Interviewer: A tryptophan stands out among the leucines of the helical part of this site. The target is a polyketide cyclase / dehydrase and lipid transport protein from Atopomonas, possibly just one domain of it.

Its sequence is: MPCPEGFIRIHSQAEIACSPAELFHYVTTPARWKEWHHSSLRTGPGAEQPLGVGARFEEDIRAGAVNAHLHWHVDHVQPEQCWIARADGTLGIELTLRYDFTNAPNGVLFQRTLDYRSRHPLLHWLHRLVLRHKVEKESAQALRELQKQIAQGMHR

The starting design, an 87-residue minibinder, is: SKKRREQMMKLGKRFTKIYARIDDNPDLSDEIKYQQVQELIRNFDERVAKHEAVPDEEESLEELEEEDEEIAKKLQKALDKVIEENR

Co-folded model of the target and the binder:
């Protein structure tokens, strides 16, 4: 899928040692994102279970020294294969988050694709010059923490 | 115009340097970093508004660039004080 014009794409992937159903259930429950993706600070009500198409929820995030409040909606779901959500937020932030789940010899190949931009001119510069690398690093770290949480059975 | 676009790029880079000092400082709490970034954004928005209100003329744009540099220096100095207060 091509990245929309003017957006920054962050892609991360990892092989996760669990069933597709368990992984899908865990990562599509946004109230649990803070357990493995530390940029997620908290979610509003209604995000405590796997979310399907049309679901809406709120989230507070921190990326570097920038805090934002996001309004999400789930756009597409293919159970245990694909999950797509979009958000608009403070500071002119726009996000598309895509999860892909592919069978792998020892579990699931989990791919996380984040397309984002900010319409705020300063934030635009910050992301292109400084924050992109931090977001990339945090995204890769999130997948390592996801592997750890699953290996320890904490996702249950 | 090209000149105005170049000045806006310089403004963005000046403010990005200040942001990096805020973000990278281990002595500042998350709350203080948040407050400093909000102040930085507010100042940036004021500069953008001033650039939009000034005629696209070489003399006017040069005066704005000098003001941008002076303001960036004042913000850096103010940040120095915040950092010192939180050592």
């Amino acid at each position: 899928m091509p990245c929309p014009e003017g957006f920054i794409r962050i892609h991360s992937q990892a092989e996760i040692a669990c069933s597709p159903a368990e992984l899908f259930h865990y990562v599509t429950t946004p109230a649990r994102w803070k357990e493995w993706h530390h940029s997620s600070l908290r979610t509003g009500p209604g995000a405590e279970q796997p979310l399907g198409v049309g679901a809406r929820f709120e989230e507070d995030i921190r990326a570097g020294a920038v805090n934002a409040h996001l309004h999400w909606h789930v756009d597409h779901v293919q159970p245990e294969q694909c999950w797509i959500a979009r958000a608009d937020g403070t500071l002119g932030i726009e996000l598309t988050l895509r999860y892909d789940f592919t069978n792998a010899p020892n579990g699931v190949l989990f791919q996380r694709t984040l397309d984002y931009r900010s319409r705020h001119p300063l934030l635009h510069w910050l992301h292109r010059l400084v924050l992109r690398h931090k977001v990339e690093k945090e995204s890769a770290q999130a997948l390592r923490e996801l592997q750890k949480q699953i290996a320890q059975g904490m996702h249950r | 115009s090209k000149k105005r676009r170049e000045q806006m790029m310089k403004l963005g880079k000046r403010f990005t340097k200040i942001y990096a000092r805020i973000d990278d400082n281990p002595d500042l709490s998350d709350e203080i970093k948040y407050q400093q970034v909000q102040e930085l954004i507010r100042n940036f928005d004021e500069r953008v508004a001033k650039h939009e209100a000034v005629p696209d003329e070489e003399e006017s744009l040069e005066e704005l660039e000098e003001e941008d540099e002076e303001i960036a220096k004042k913000l850096q100095k103010a940040l120095d004080k915040v950092i010192e207060e939180n050592r």

How does the binder sit?

Designer: Its first helix lies along the target's W125, L126 and L129. Its second runs from the target's R62 and A65 to H120 and P121. All structures here are modeled, so every effect on binding is a prediction, not a measurement.

Interviewer: The binder's T16, in the first helix, rests against the target's L126 and L129. Does T16V hurt predicted binding?

Designer: Yes, badly, and no reliable pose emerges. Valine ought to suit those leucines, so the contacts offer no explanation. The starting design remains our template, the best so far.

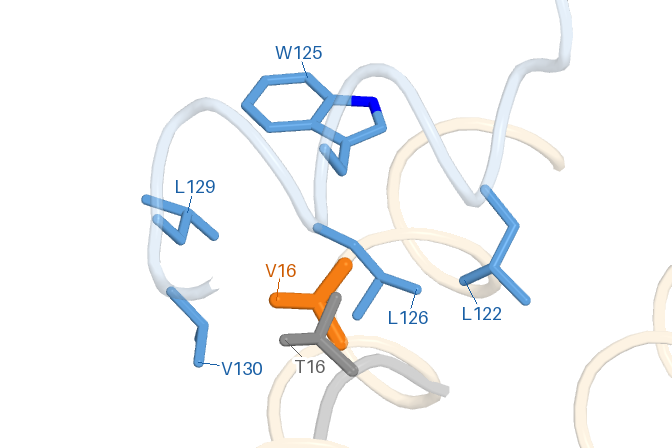
T16V near the target's W125, L126 and L129, with the old side chain gray, the new one orange and target residues blue. In every panel, a dashed line is a polar contact in that particular model; a bond that most other predictions lack is treated as absent in the text.

Interviewer: In the second helix, V37 touches the target's A65, and I41 its L91, H120 and L123. Is predicted binding preserved, improved or reduced after V37M+I41L?

Designer: Reduced. M37 still meets A65, while L41 trades L123 for L122. The binder's Y19 loses its hydrogen bond to the A65 backbone and its contact with V66. The new shapes may shift how the binder sits, though I can't blame either mutation individually.

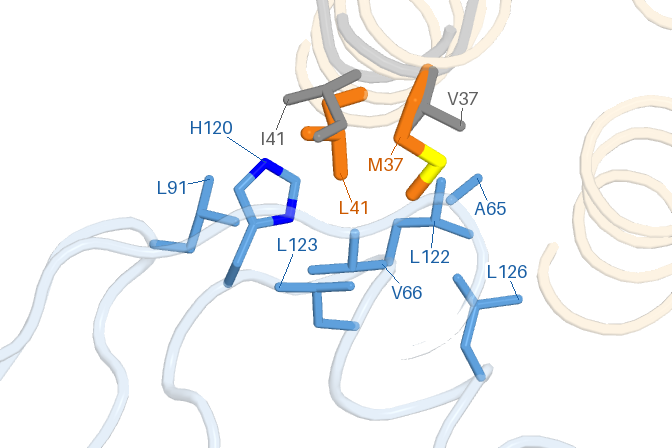
V37M+I41L beside the target's A65, L91, H120, L122 and L123.

Interviewer: E63, in the binder's third helix, has no lasting contact with the target. Would you keep E63A or drop it?

Designer: Either way; predicted binding doesn't shift. A63 makes no stable contact either, which probably explains it. The template stays as it is.

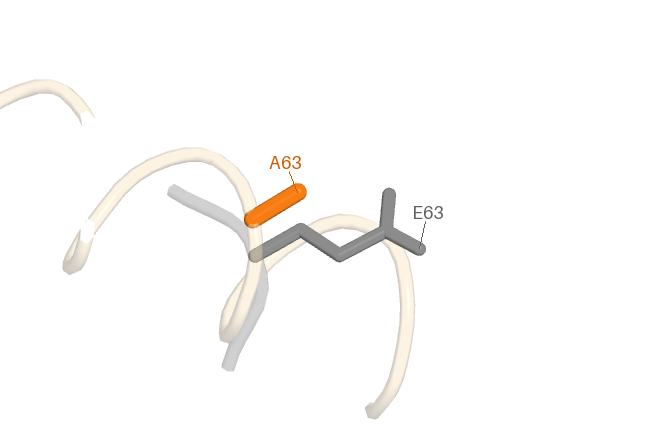
E63A, with no target residue close enough to draw.

Interviewer: T16 lies against L126 and L129, and the binder's Y34, in the second helix, against the target's N67. Is T16V+Y34A a downgrade?

Designer: No, a predicted upgrade, and it becomes the template. V16 touches both leucines plus W125, and A34 meets the target's R62, although the binder's D30 loses its salt bridge there. Since T16V alone fares so poorly, removing the bulky tyrosine may let the binder settle in a way that suits valine. Y34A by itself is untested.

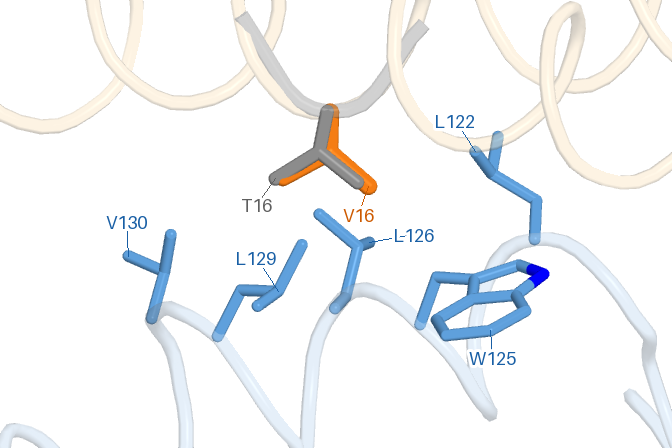
T16V near the target's W125, L126 and L129.

Interviewer: D23, in the binder's first helix, touches the target's A65 and forms a salt bridge with K134. Should D23E bind worse than the template?

Designer: Yes, far worse by prediction. E23 keeps the bridge and touches G64, while the binder's F44 loses the target's H120. The longer side chain might nudge this template out of position, but the contacts hardly account for so large a drop.

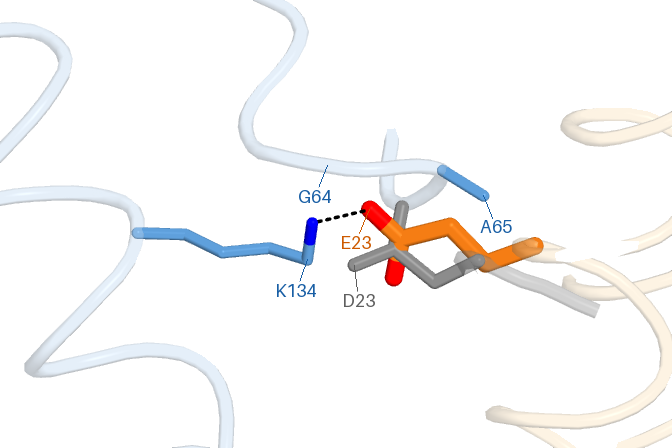
D23E beside the target's G64, A65 and K134.

Interviewer: G12, also in the first helix, only grazes the target's L122. Does the G12I variant hold on more tightly?

Designer: Seemingly yes, in the model, so it's the new template. I12 nestles against the target's P121 and W125. A hydrophobic side chain probably fills space that glycine leaves empty, and replacing glycine may also steady the helix.

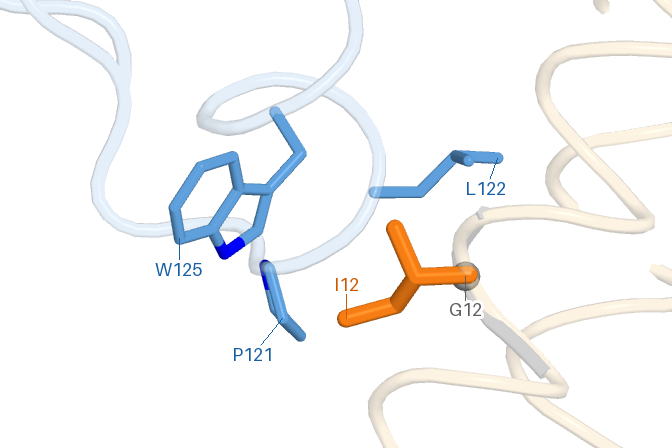
G12I beside the target's P121, L122 and W125.

Interviewer: The binder's M9 touches W125. Its Y19 lies against the target's A65, L126 and L131 and hydrogen-bonds to the A65 backbone. Does M9W+Y19M hurt?

Designer: Yes, predicted binding falls sharply, with no convincing pose. Methionine can't reproduce tyrosine's hydrogen bond, and a tryptophan may crowd W125. Either or both could be responsible.

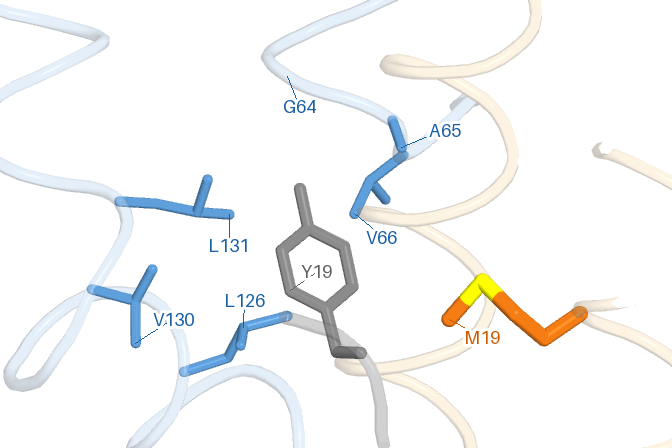
Y19M, laid onto the earlier design's pose, near the target's A65, L126 and L131.

Interviewer: D23 pairs with K134, and the binder's E31, in the second helix, just brushes R62. What does D23E+E31D do to predicted binding?

Designer: It's preserved, and the template is unchanged. E23 keeps the K134 bridge, touches G64 and hydrogen-bonds to the A65 backbone, while D31 forms a salt bridge with R62. Extra polar contacts needn't pay, perhaps because water competes for the same groups.

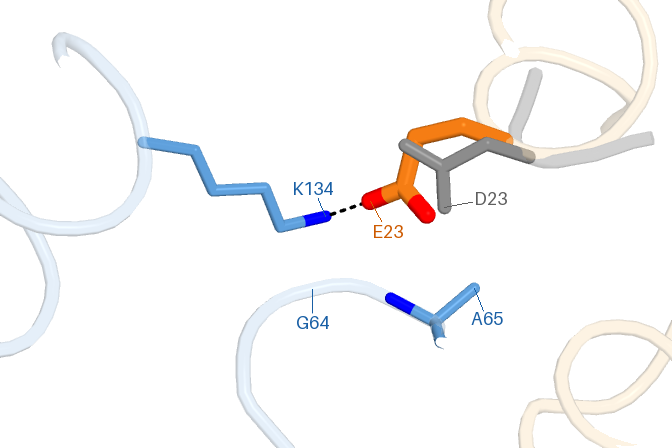
D23E near the target's G64, A65 and K134.

Interviewer: K3, at the start of the binder's first helix, doesn't hold any target contact. Keep K3L or drop it?

Designer: Either way; the prediction is about the same, so we stay with the template. L3 finds no steady partner, and a hydrophobic side chain presumably gains little without one.

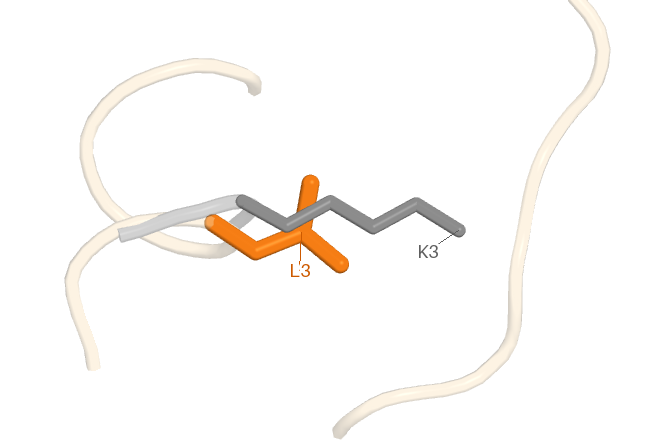
K3L, with no target residue within drawing range.

Interviewer: Take D23E alone on the current template, where D23 bridges to K134. Is that a downgrade?

Designer: No, essentially a lateral move in the model, and it isn't carried forward. E23 again engages K134, G64 and the A65 backbone. Only G12I separates this template from the one where D23E does so badly, so the added hydrophobic contact may make the binder more tolerant.

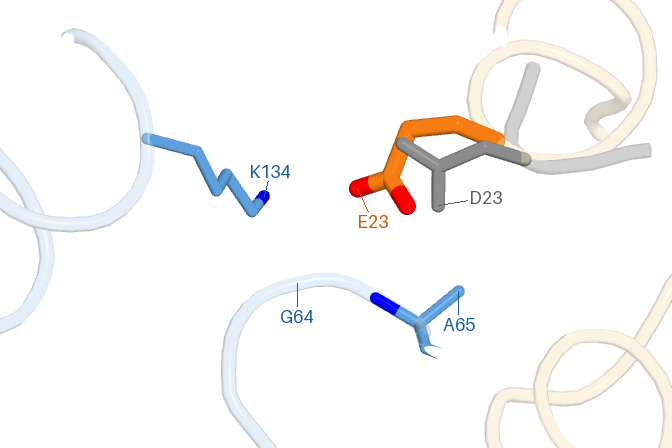
D23E with the target's G64, A65 and K134.

Interviewer: E31 brushes R62, and D45, in the binder's second helix, hydrogen-bonds to the target's H120. Should E31A+D45E bind worse?

Designer: Yes, it's expected to be much worse, and its placement is uncertain. Alanine removes a negative charge near R62, and the longer glutamate may fit poorly beside H120. I can't separate the two effects.

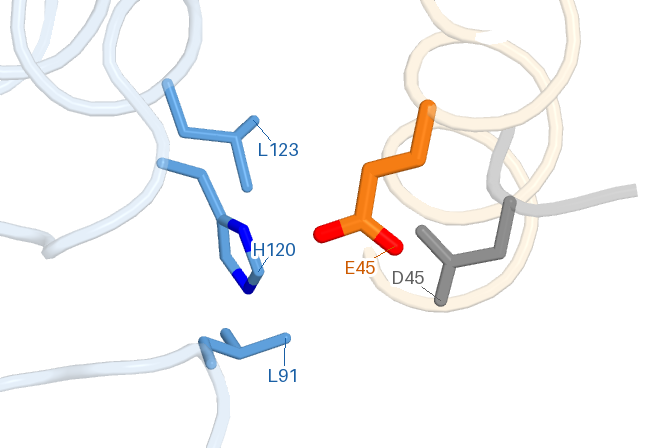
D45E near the target's L91, H120 and L123.

Interviewer: I12 sits against P121 and W125, with E31 still on the fringe of R62. Does I12A+E31D grip more tightly?

Designer: Seemingly not; its predicted grip loosens greatly. D31 bridges to R62, but A12 keeps only W125, and the binder's F44 loses H120 and P121. E31D is tolerated alongside D23E, so I suspect alanine is too small here.

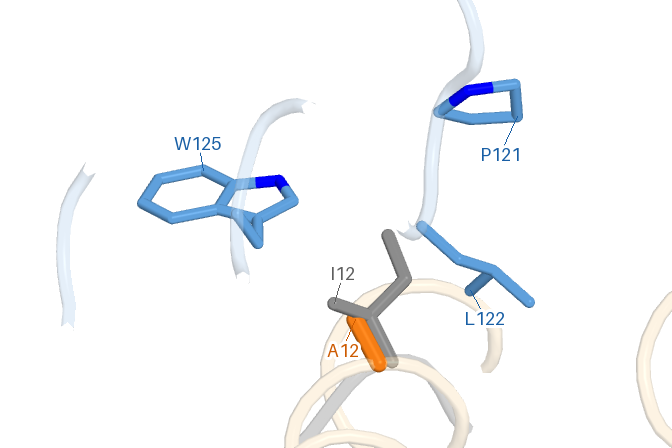
I12A beside the target's P121, L122 and W125.

Interviewer: With I12 on P121 and W125, and D45 bonded to H120, does I12R+D45S hurt?

Designer: Yes, severely, according to the model. S45 retains the hydrogen bond, but R12 misses P121, and F44 again loses H120 and P121. The resemblance to the A12 variant suggests that this corner needs a compact hydrophobic side chain, though losing the charge at 45 could contribute.

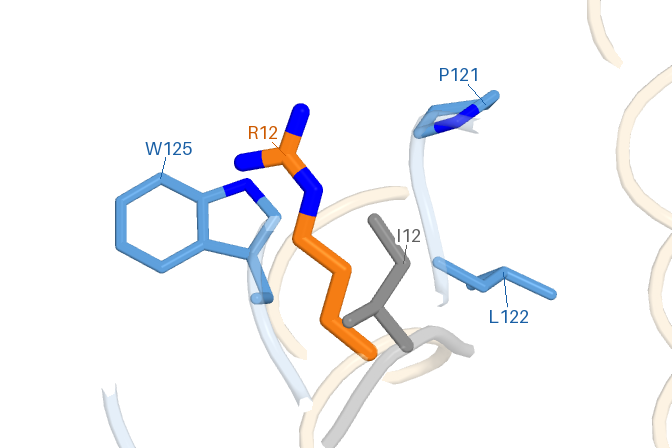
I12R beside the target's P121, L122 and W125.

Interviewer: Along the first helix, I12 touches P121 and W125, and V16 touches L126. Is binding preserved, improved or reduced with I12T+V16Y?

Designer: Greatly reduced, by prediction, with no trustworthy pose. Threonine brings a polar group to a hydrophobic spot, and tyrosine may be too large beside L126. Neither is tested alone.

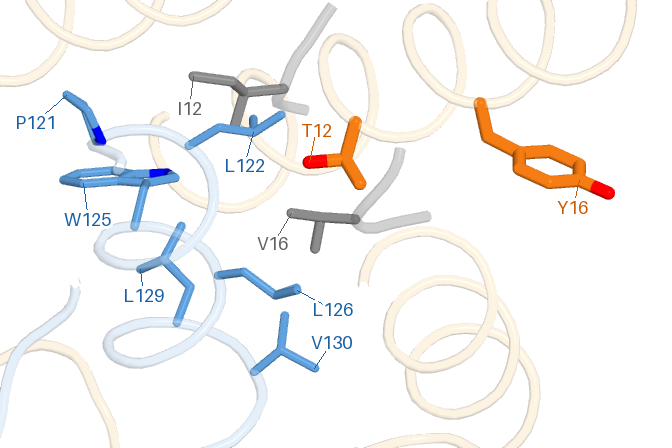
I12T+V16Y near the target's P121, W125, L126 and L129.

Interviewer: V16 meets L126, and the binder's V37 meets A65. Would you keep V16W+V37K?

Designer: Drop it; predicted binding suffers heavily, and the model finds no dependable arrangement. Tryptophan may overfill the space, while lysine puts a charge against a nonpolar alanine. Either could be enough.

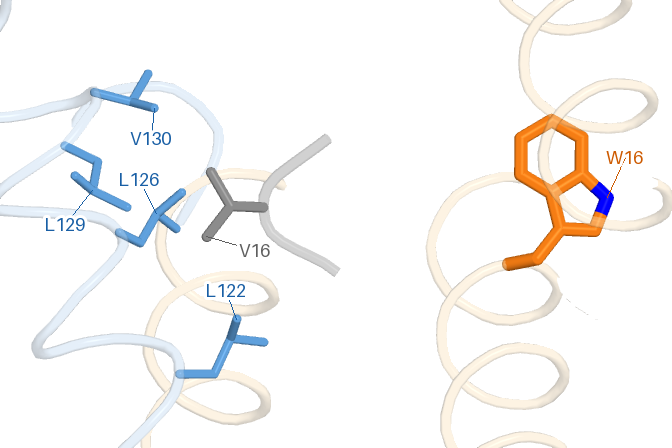
V16W, laid onto the earlier design's pose, near the target's L122, L126 and L129.

Interviewer: E31 skims R62, and L61, in the binder's third helix, makes no steady target contact. Is E31D+L61F a downgrade?

Designer: No, a computed upgrade, and both mutations enter the template. D31 forms a salt bridge with R62, while F61 stays off the interface. The bridge is a tempting explanation, but it also appears in the earlier E31D variants, which don't improve. F61 might help through the binder's own fold, so the credit is unresolved.

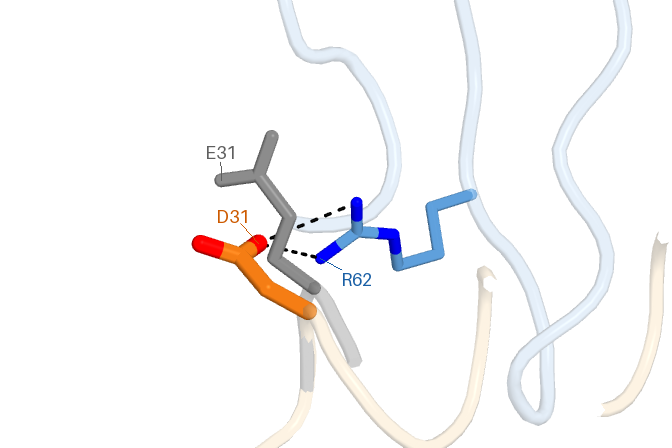
E31D beside the target's R62.

Interviewer: F44, in the binder's second helix, lies against the target's H120, P121 and L122. Should F44M bind worse?

Designer: Yes, it's predicted to be worse than the template. M44 keeps only L122, and the binder's M9 loses W125 while its I12 loses P121. The broad, rigid ring probably supports this end of the interface better than a flexible methionine.

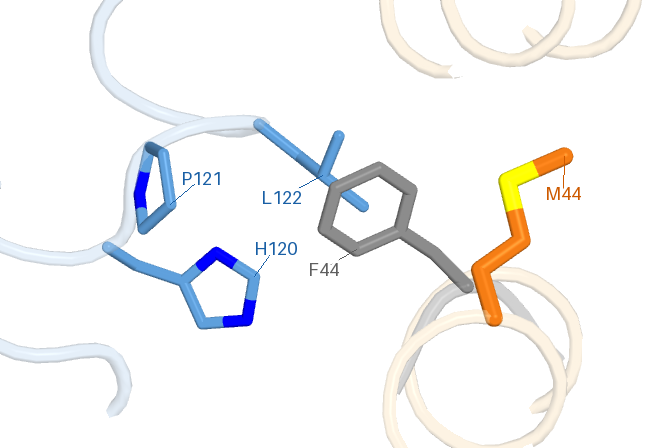
F44M beside the target's H120, P121 and L122.

Interviewer: Which design is best overall?

Designer: The one carrying G12I+T16V+E31D+Y34A+L61F. It's predicted to bind far better than the starting design, with a confidently modeled interface.

Its sequence is: SKKRREQMMKLIKRFVKIYARIDDNPDLSDDIKAQQVQELIRNFDERVAKHEAVPDEEESFEELEEEDEEIAKKLQKALDKVIEENR

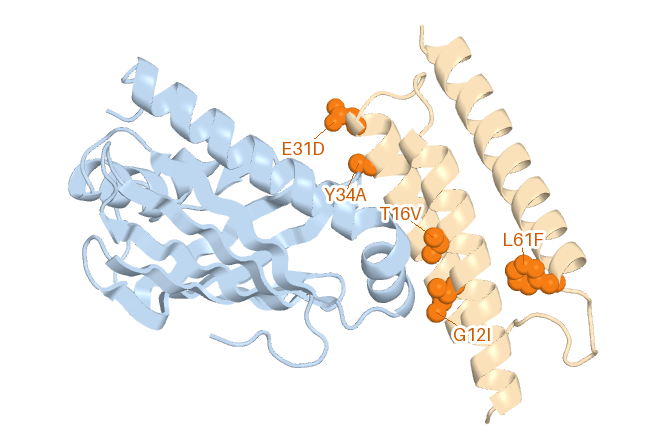
The final complex, with the target pale blue, the binder pale orange and side chains that differ from the start as orange spheres.

Interviewer: So what does this target want from a binder?

Designer: The predictions favor hydrophobic cover for its helical patch. The binder's I12, against P121 and W125, is the only gain traced to a single mutation. Around it, M9 meets W125, F15 meets L122, and V16 meets L126 and L129, with valine favored in the company of a small A34. Y19 adds a ring against L126 and L131 and a hydrogen bond to the G64 backbone.

On the binder's second helix, they favor V37 against A65, I41 against L91 and L123, and an aromatic F44 across H120, P121 and L122. Aspartates supply the polar contacts: D23 to the target's K134, D31 to R62 and D45 to H120.

They argue against methionine at 44 and, from paired mutations only, against small, polar or charged residues at 12, large aromatics at 16 and lysine at 37. An added salt bridge guarantees no predicted gain, and even a conservative mutation needs judging on the template that carries it.